# Substitutions in a minibinder against D-alanyl carrier protein

The target was the D-alanyl carrier protein from Lactobacillales.

Target sequence: MDDIKNKVIEVLADVTSTDEETVKGWDGQDLFGNGFLDSMGTVELLVQLQDELDIEVPVSEFDRSQWDTLDKICDQIRKLQK

Starting minibinder sequence: SYYTAEEIREELSDLIERVAEIPEEALSPRSAPLKRAVMRYIEEDVLPQPYGKEEAFNLAKSALEDFLRFLRAEVQ

Predicted complex (target, then binder):
């Protein structure tokens, strides 16, 4: 598990008030469709990731279908770090 | 579809004002960080953009609406 995925899991755990072991179990699952993440939690996630990883997520690039799984979130972060 | 910056500011301004008007002493330790995160996202990531996908701006709108709904439930 790489550093970016570890950080995403840590932040998701904090945002959802859920332990990291449980969040690891969400791997491969639709975070929105399963109700793990709502709109307010999504914004909190984006803000924390931007601060922790020194990236900017402009509104024009946000697409819920590209952020709905752990691996997709990591992919978006990698793109934004370039 | 896309929204223009003016449409976004106009649509969100009432929600933003309603959230901003809530005194901090009315916010629980759980609600205060949420307000700060939502307002930071709006002011730094949403409002400076000239255009944006409808879905991106609907996230901001939904977050403001959900926050206000969450607060009403806490007060009641």
């Amino acid at each position: 598990m790489d550093d970016i995925k570890n950080k995403v899991i840590e932040v998701l755990a904090d945002v959802t008030s859920t332990d990291e072991e449980t969040v690891k179990g969400w791997d491969g699952q639709d975070l929105f469709g399963n109700g793990f993440l709502d709109s307010m939690g999504t914004v909190e996630l984006l803000v924390q990731l931007q601060d922790e990883l020194d990236i900017e997520v402009p509104v024009s690039e946000f697409d819920r279908s590209q952020w709905d799984t752990l691996d997709k979130i990591c992919d978006q972060i990698r793109k934004l770090q370039k | 579809s896309y929204y223009t910056a003016e449409e976004i500011r106009e649509e969100l301004s009432d929600l933003i004002e309603r959230v901003a008007e809530i005194p901090e002493e009315a916010l629980s330790p759980r609600s205060a960080p949420l307000k700060r995160a939502v307002m930071r996202y709006i002011e730094e990531d949403v409002l400076p953009q000239p255009y944006g996908k409808e879905e991106a701006f609907n996230l901001a709108k939904s977050a403001l609406e959900d926050f206000l709904r969450f607060l009403r439930a806490e007060v009641q």

All structures and effects on binding described here were computed, not measured.

## Helix 2 and the start of helix 3

The first design, Y41F/E55D, was predicted to improve binding over the starting minibinder. In binder helix 2, Y41 had rested against target V43, while F41, lacking the hydroxyl, met both V43 and V59. In binder helix 3, the shorter D55 kept a hydrogen bond to the backbone of target R64 and shifted its packing from R64 to F62 and D63, still near the negative charge of D63. Either substitution could have supplied the gain. Both were kept in the reference, the best design so far, on which each following design was built and against which it was judged.

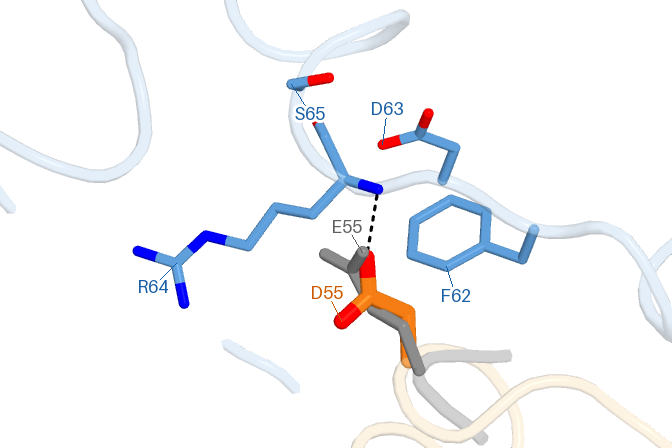
E55D beside target F62, D63, R64 and S65, with the old side chain in gray, the new one in orange and target residues in blue. These views use one predicted model apiece and draw its polar contacts as dashes; the text counts only contacts that most of the models share.

P33R, in helix 2, was also predicted to improve binding. The proline had made no lasting contact with the target, whereas the arginine formed salt bridges with target D14 and E44. Nearby, binder R30 gained a salt bridge to target E44 and a hydrogen bond to the backbone of V15, and binder D66 settled against target M40. A long, positive side chain appeared to suit this acidic patch, and R33 joined the reference.

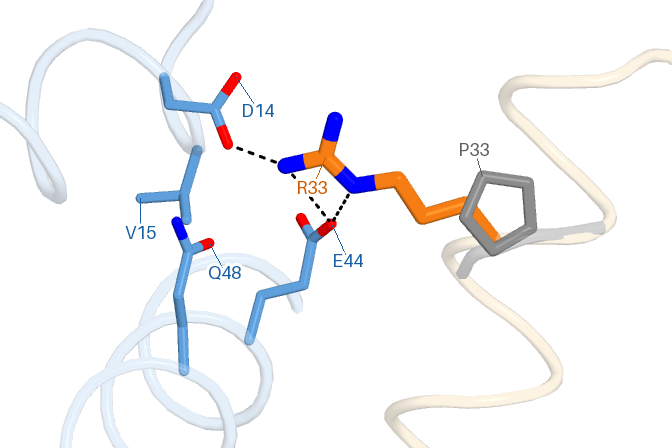
P33R with target D14, V15, E44 and Q48.

The pair A37Y/D55Q was predicted to impair binding severely. Binder Y37 reached target V47 as well as E44, while Q55 kept the hydrogen bond to target R64 and shed the repulsion from D63, but lost touch with F62. Binder R30 lost its bonds to target V15 and E44, and binder K53 its salt bridge to target E61. The bulky tyrosine may have disturbed the network around E44, though its effect could not be separated from that of the glutamine. Neither was kept.

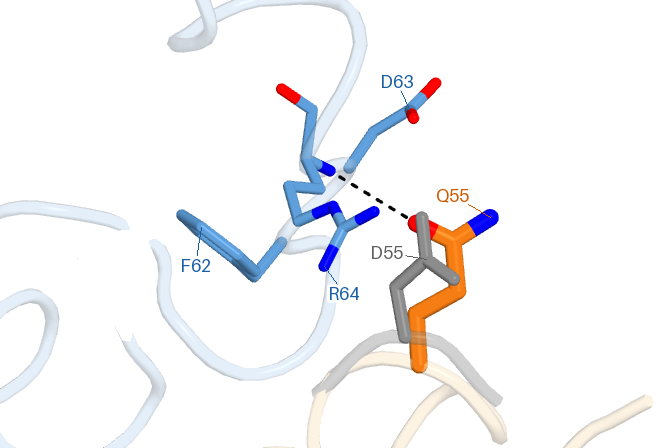
D55Q with target F62, D63 and R64.

## Helix 3 and the segments flanking helix 2

With L59F, the design was predicted to bind far more weakly than the reference. Binder L59, in helix 3, had nestled among target S39, T42, V43 and F62. With phenylalanine there, the binder could not be placed reliably on the target, so no new contacts could be read. A rigid ring was plausibly too large for the space, and leucine stayed.

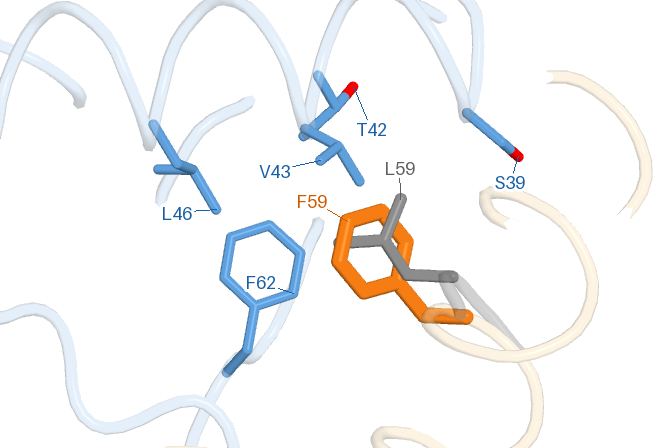
L59F among target S39, T42, V43, L46 and F62.

A26K, in the binder loop before helix 2, was predicted to impair binding greatly and was dropped. Neither alanine nor lysine made steady contact with the target, so the contacts did not explain the loss.

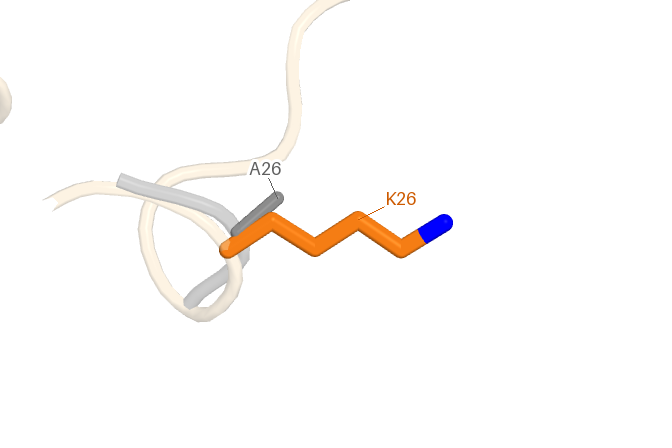
A26K, with no target residue near enough to be drawn.

Together, G52Q/D55W were predicted to leave binding about the same. In binder strand 2, G52 had only grazed target S60, and glutamine made fuller contact with it. W55 lay against target F62 and R64, free of the repulsion from D63 but without the backbone hydrogen bond, and binder A56 lost its contact with target S60. Gains and losses may have cancelled, or both substitutions may have mattered little. The reference was unchanged.

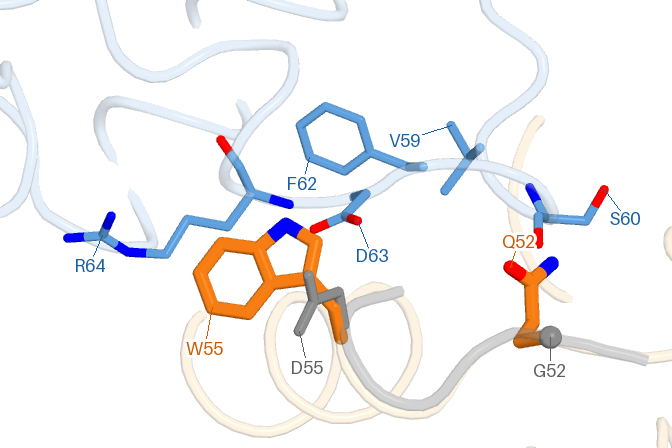
G52Q/D55W with target V59, S60, F62, D63 and R64.

Back in helix 3, A63I was predicted to impair binding sharply. The alanine's methyl group had sat against target S39, and the isoleucine design yielded no trustworthy model of the complex. Where helices approach closely, a small residue can matter because it lets its neighbors reach the target. That seemed a likely role for A63, which was retained.

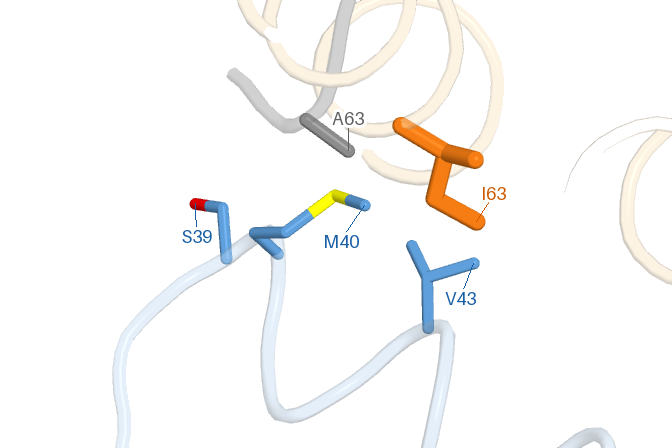
A63I facing target S39, M40 and V43.

G52K was predicted to impair binding. Lysine leaned on target S60 where glycine had hardly reached it, but it found no salt bridge. The cost of drawing a charged group partly out of water may have outweighed the added contact, and the substitution was set aside.

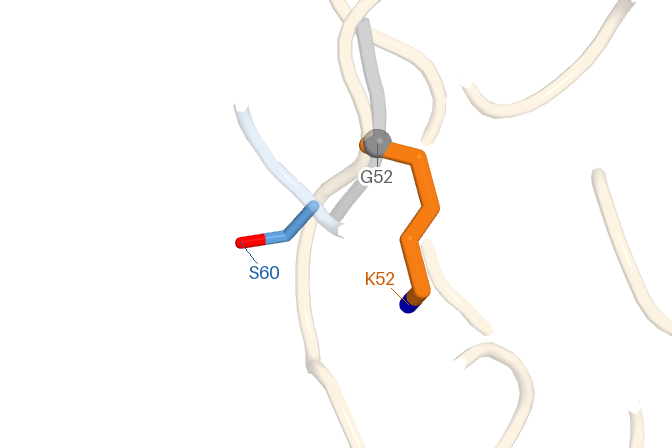
G52K next to target S60.

At the neighboring position, K53S was predicted to improve binding. Both residues made a backbone-to-backbone hydrogen bond with target S60 and lay against E61. Serine gave up the lysine's salt bridge to E61 but added a hydrogen bond to the backbone of target F62. Binder D55 also gained packing against target R64, while binder A56 lost contact with target S60. A short side chain bonded to backbone may have been worth more than a flexible charge pair, and S53 entered the reference.

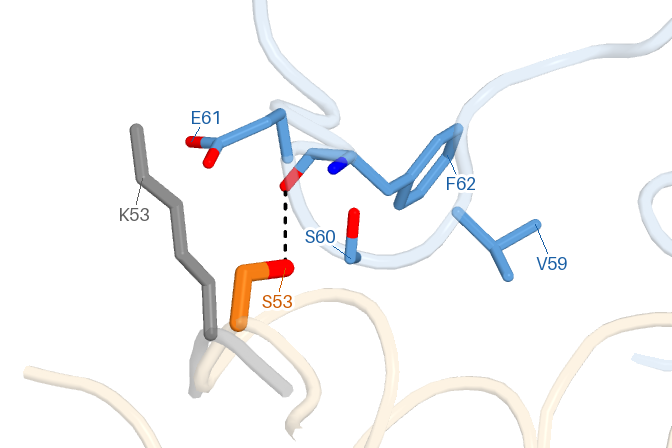
K53S alongside target V59, S60, E61 and F62.

The design carrying A63M was predicted to impair binding heavily and was discarded. In place of the alanine's close approach to target S39, there was again no dependable bound arrangement. Methionine is unbranched and more flexible than isoleucine, so the shared result pointed to size as the likely problem.

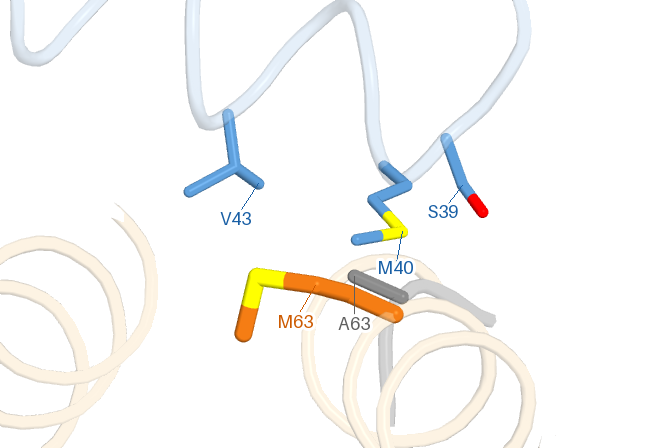
A63M facing target S39, M40 and V43.

## The end of helix 2 and strand 2

R40M/F41W was predicted to impair binding by a wide margin. Binder R40 had lain along target V47 and formed a salt bridge with D51, while binder F41 had covered target V43 and V59. The altered binder could not be positioned with confidence. Methionine cannot make the salt bridge, and tryptophan may have been too broad for the space by the valines, but either or both could have been responsible. The reference kept R40 and F41.

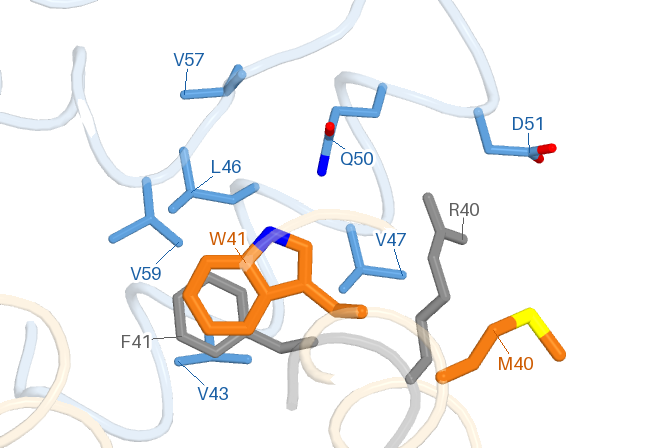
R40M/F41W with target residues including V43, V47, D51 and V59.

Two conservative substitutions, D45E/Y51F, were predicted to impair binding strongly. Binder D45 had hydrogen-bonded to target Q50. The longer glutamate still touched target V59, but lost that bond and came near the like charge of target E56. Binder F51, without the tyrosine hydroxyl, lost the hydrogen bond to target E61 and most of its contact with S60. Binder L34 also parted from target M40. The lost polar contacts offered a plausible cause, though neither substitution was tested alone, and both were rejected.

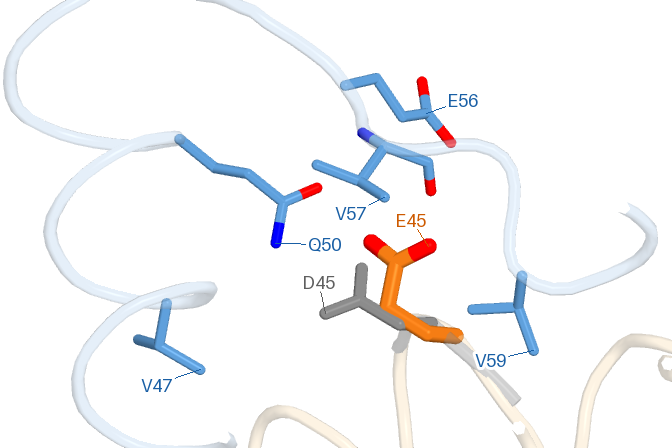
D45E with target V47, Q50, E56, V57 and V59.

G52L was predicted to improve binding and became part of the reference. Leucine rested against target S60, which glycine had only brushed. Glutamine and lysine had reached the same residue, so contact alone did not account for the gain. Leucine perhaps covered this stretch of target loop without the cost of taking a polar or charged group away from water.

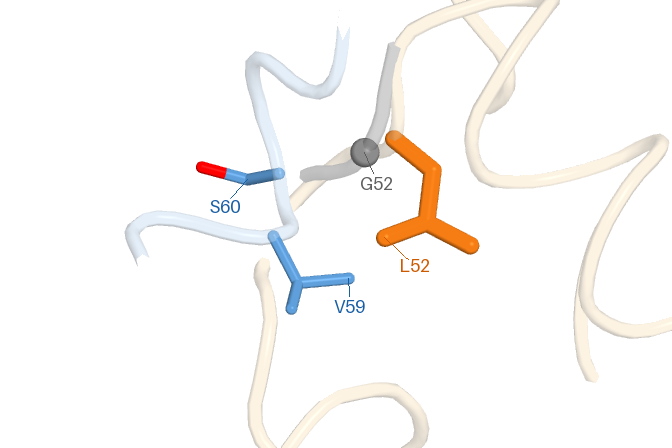
G52L beside target V59 and S60.

## In and around the helix 3 contact surface

For S62N, in binder helix 3, the prediction was essentially no change in binding. Serine and asparagine each made only glancing contact with target S39, consistent with a position at the rim of the interface. The reference kept serine.

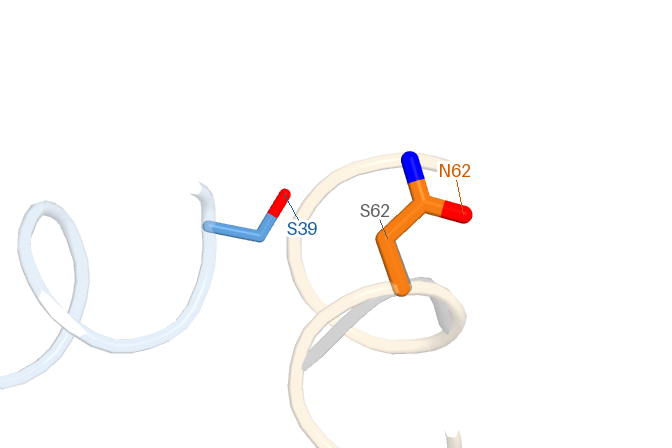
S62N near target S39.

R18E/N58D was predicted neither to improve nor to impair binding appreciably, and was not carried forward. Binder positions 18, in helix 1, and 58, in helix 3, had no persistent target contact before or after. The added negative charge was probably too far from the target to matter much.

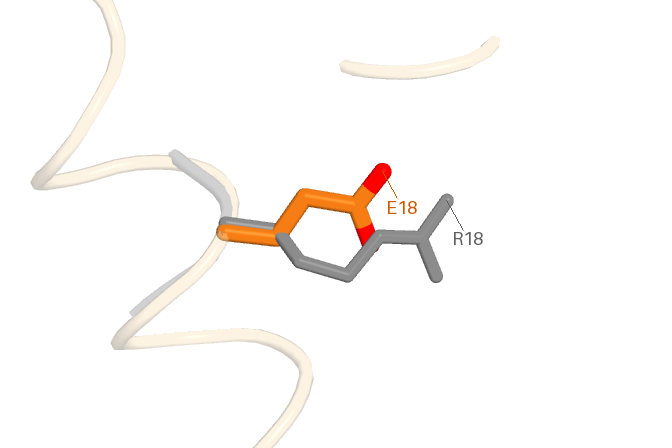
R18E, with no target residue close enough to show.

L59H was predicted to impair binding drastically. Histidine still met target S39, T42 and F62, but lost the leucine's contact with V43. Elsewhere, binder Y2 lost its packing against target E61, as did binder D55 against target D63 and R64. Taken with the phenylalanine result, this suggested that the site preferred an aliphatic side chain to a flat ring, whether polar or not. L59 remained.

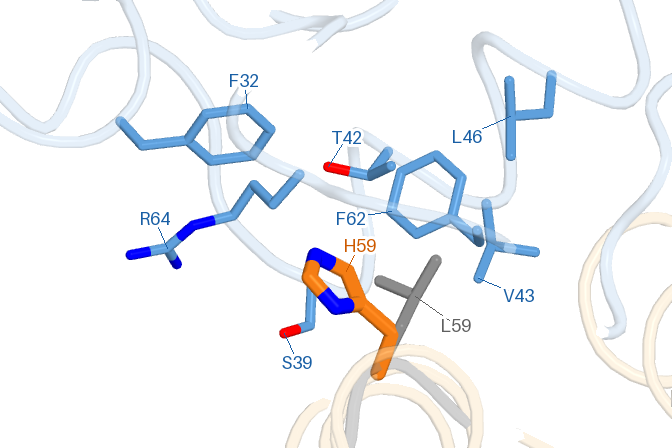
L59H among target residues including S39, T42, V43 and F62.

Q49S, in the binder loop after helix 2, was predicted to have little effect on binding. The shorter serine kept only a trace of the glutamine's contact with target S60. Binder Y51 gained packing against target E61, while binder D45 lost its hydrogen bond to target Q50, which suggested that this bond was not indispensable by itself. The reference retained Q49.

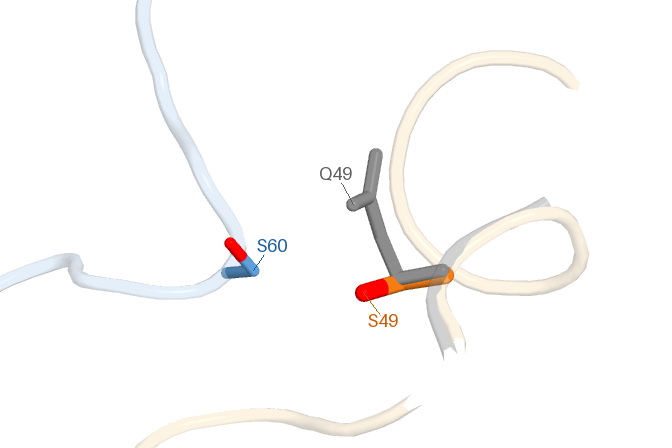
Q49S next to target S60.

## The interface as a whole

The best design overall was the reference established by G52L. It carried P33R/Y41F/G52L/K53S/E55D, a combination predicted to improve binding greatly over the start, and its interface was modelled with confidence.

Final minibinder sequence: SYYTAEEIREELSDLIERVAEIPEEALSPRSARLKRAVMRFIEEDVLPQPYLSEDAFNLAKSALEDFLRFLRAEVQ

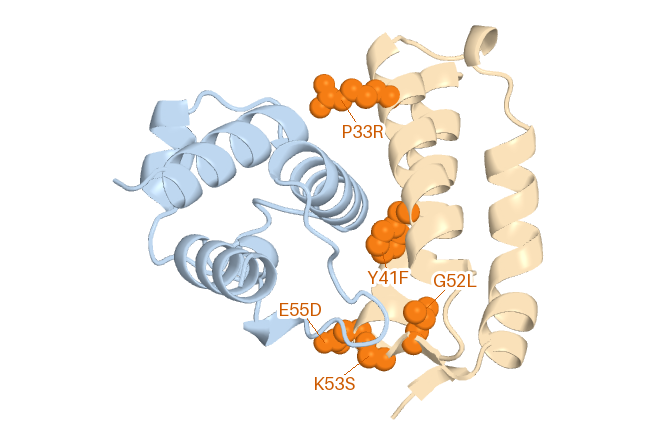
The final complex, with the target in pale blue, the binder in pale orange and the side chains that differ from the start as orange spheres.

The predictions favored a closely fitted nonpolar center. Binder L59 sat among target S39, T42, V43 and F62, binder F41 spanned target V43 and V59, and the small binder A63 faced target S39. Binder L34, F67 and F70 gathered around target M40, although these positions were never varied.

Around that center, the predictions favored positive side chains on helix 2 opposite the target's acids: R33 toward D14 and E44, R30 toward E44, and R40 toward D51. Of these, only R33 was tested alone. Along the target loop from V59 to F62, they favored a nonpolar leucine at binder position 52 and a small, hydrogen-bonding serine at 53. Binder D45, Y51 and D55 added hydrogen bonds to target Q50, E61 and the R64 backbone, respectively, but were changed only in pairs, leaving their separate worth uncertain.

The predictions argued against rings at binder position 59, larger side chains at 63, and lysine at 52 or, for no evident reason, at 26. They also disfavored the pairs A37Y/D55Q, R40M/F41W and D45E/Y51F, while tolerating the substitutions tried at 18, 49, 58 and 62. Overall, they favored a binder that added no bulk to the center and matched the target's charges and exposed backbone around it.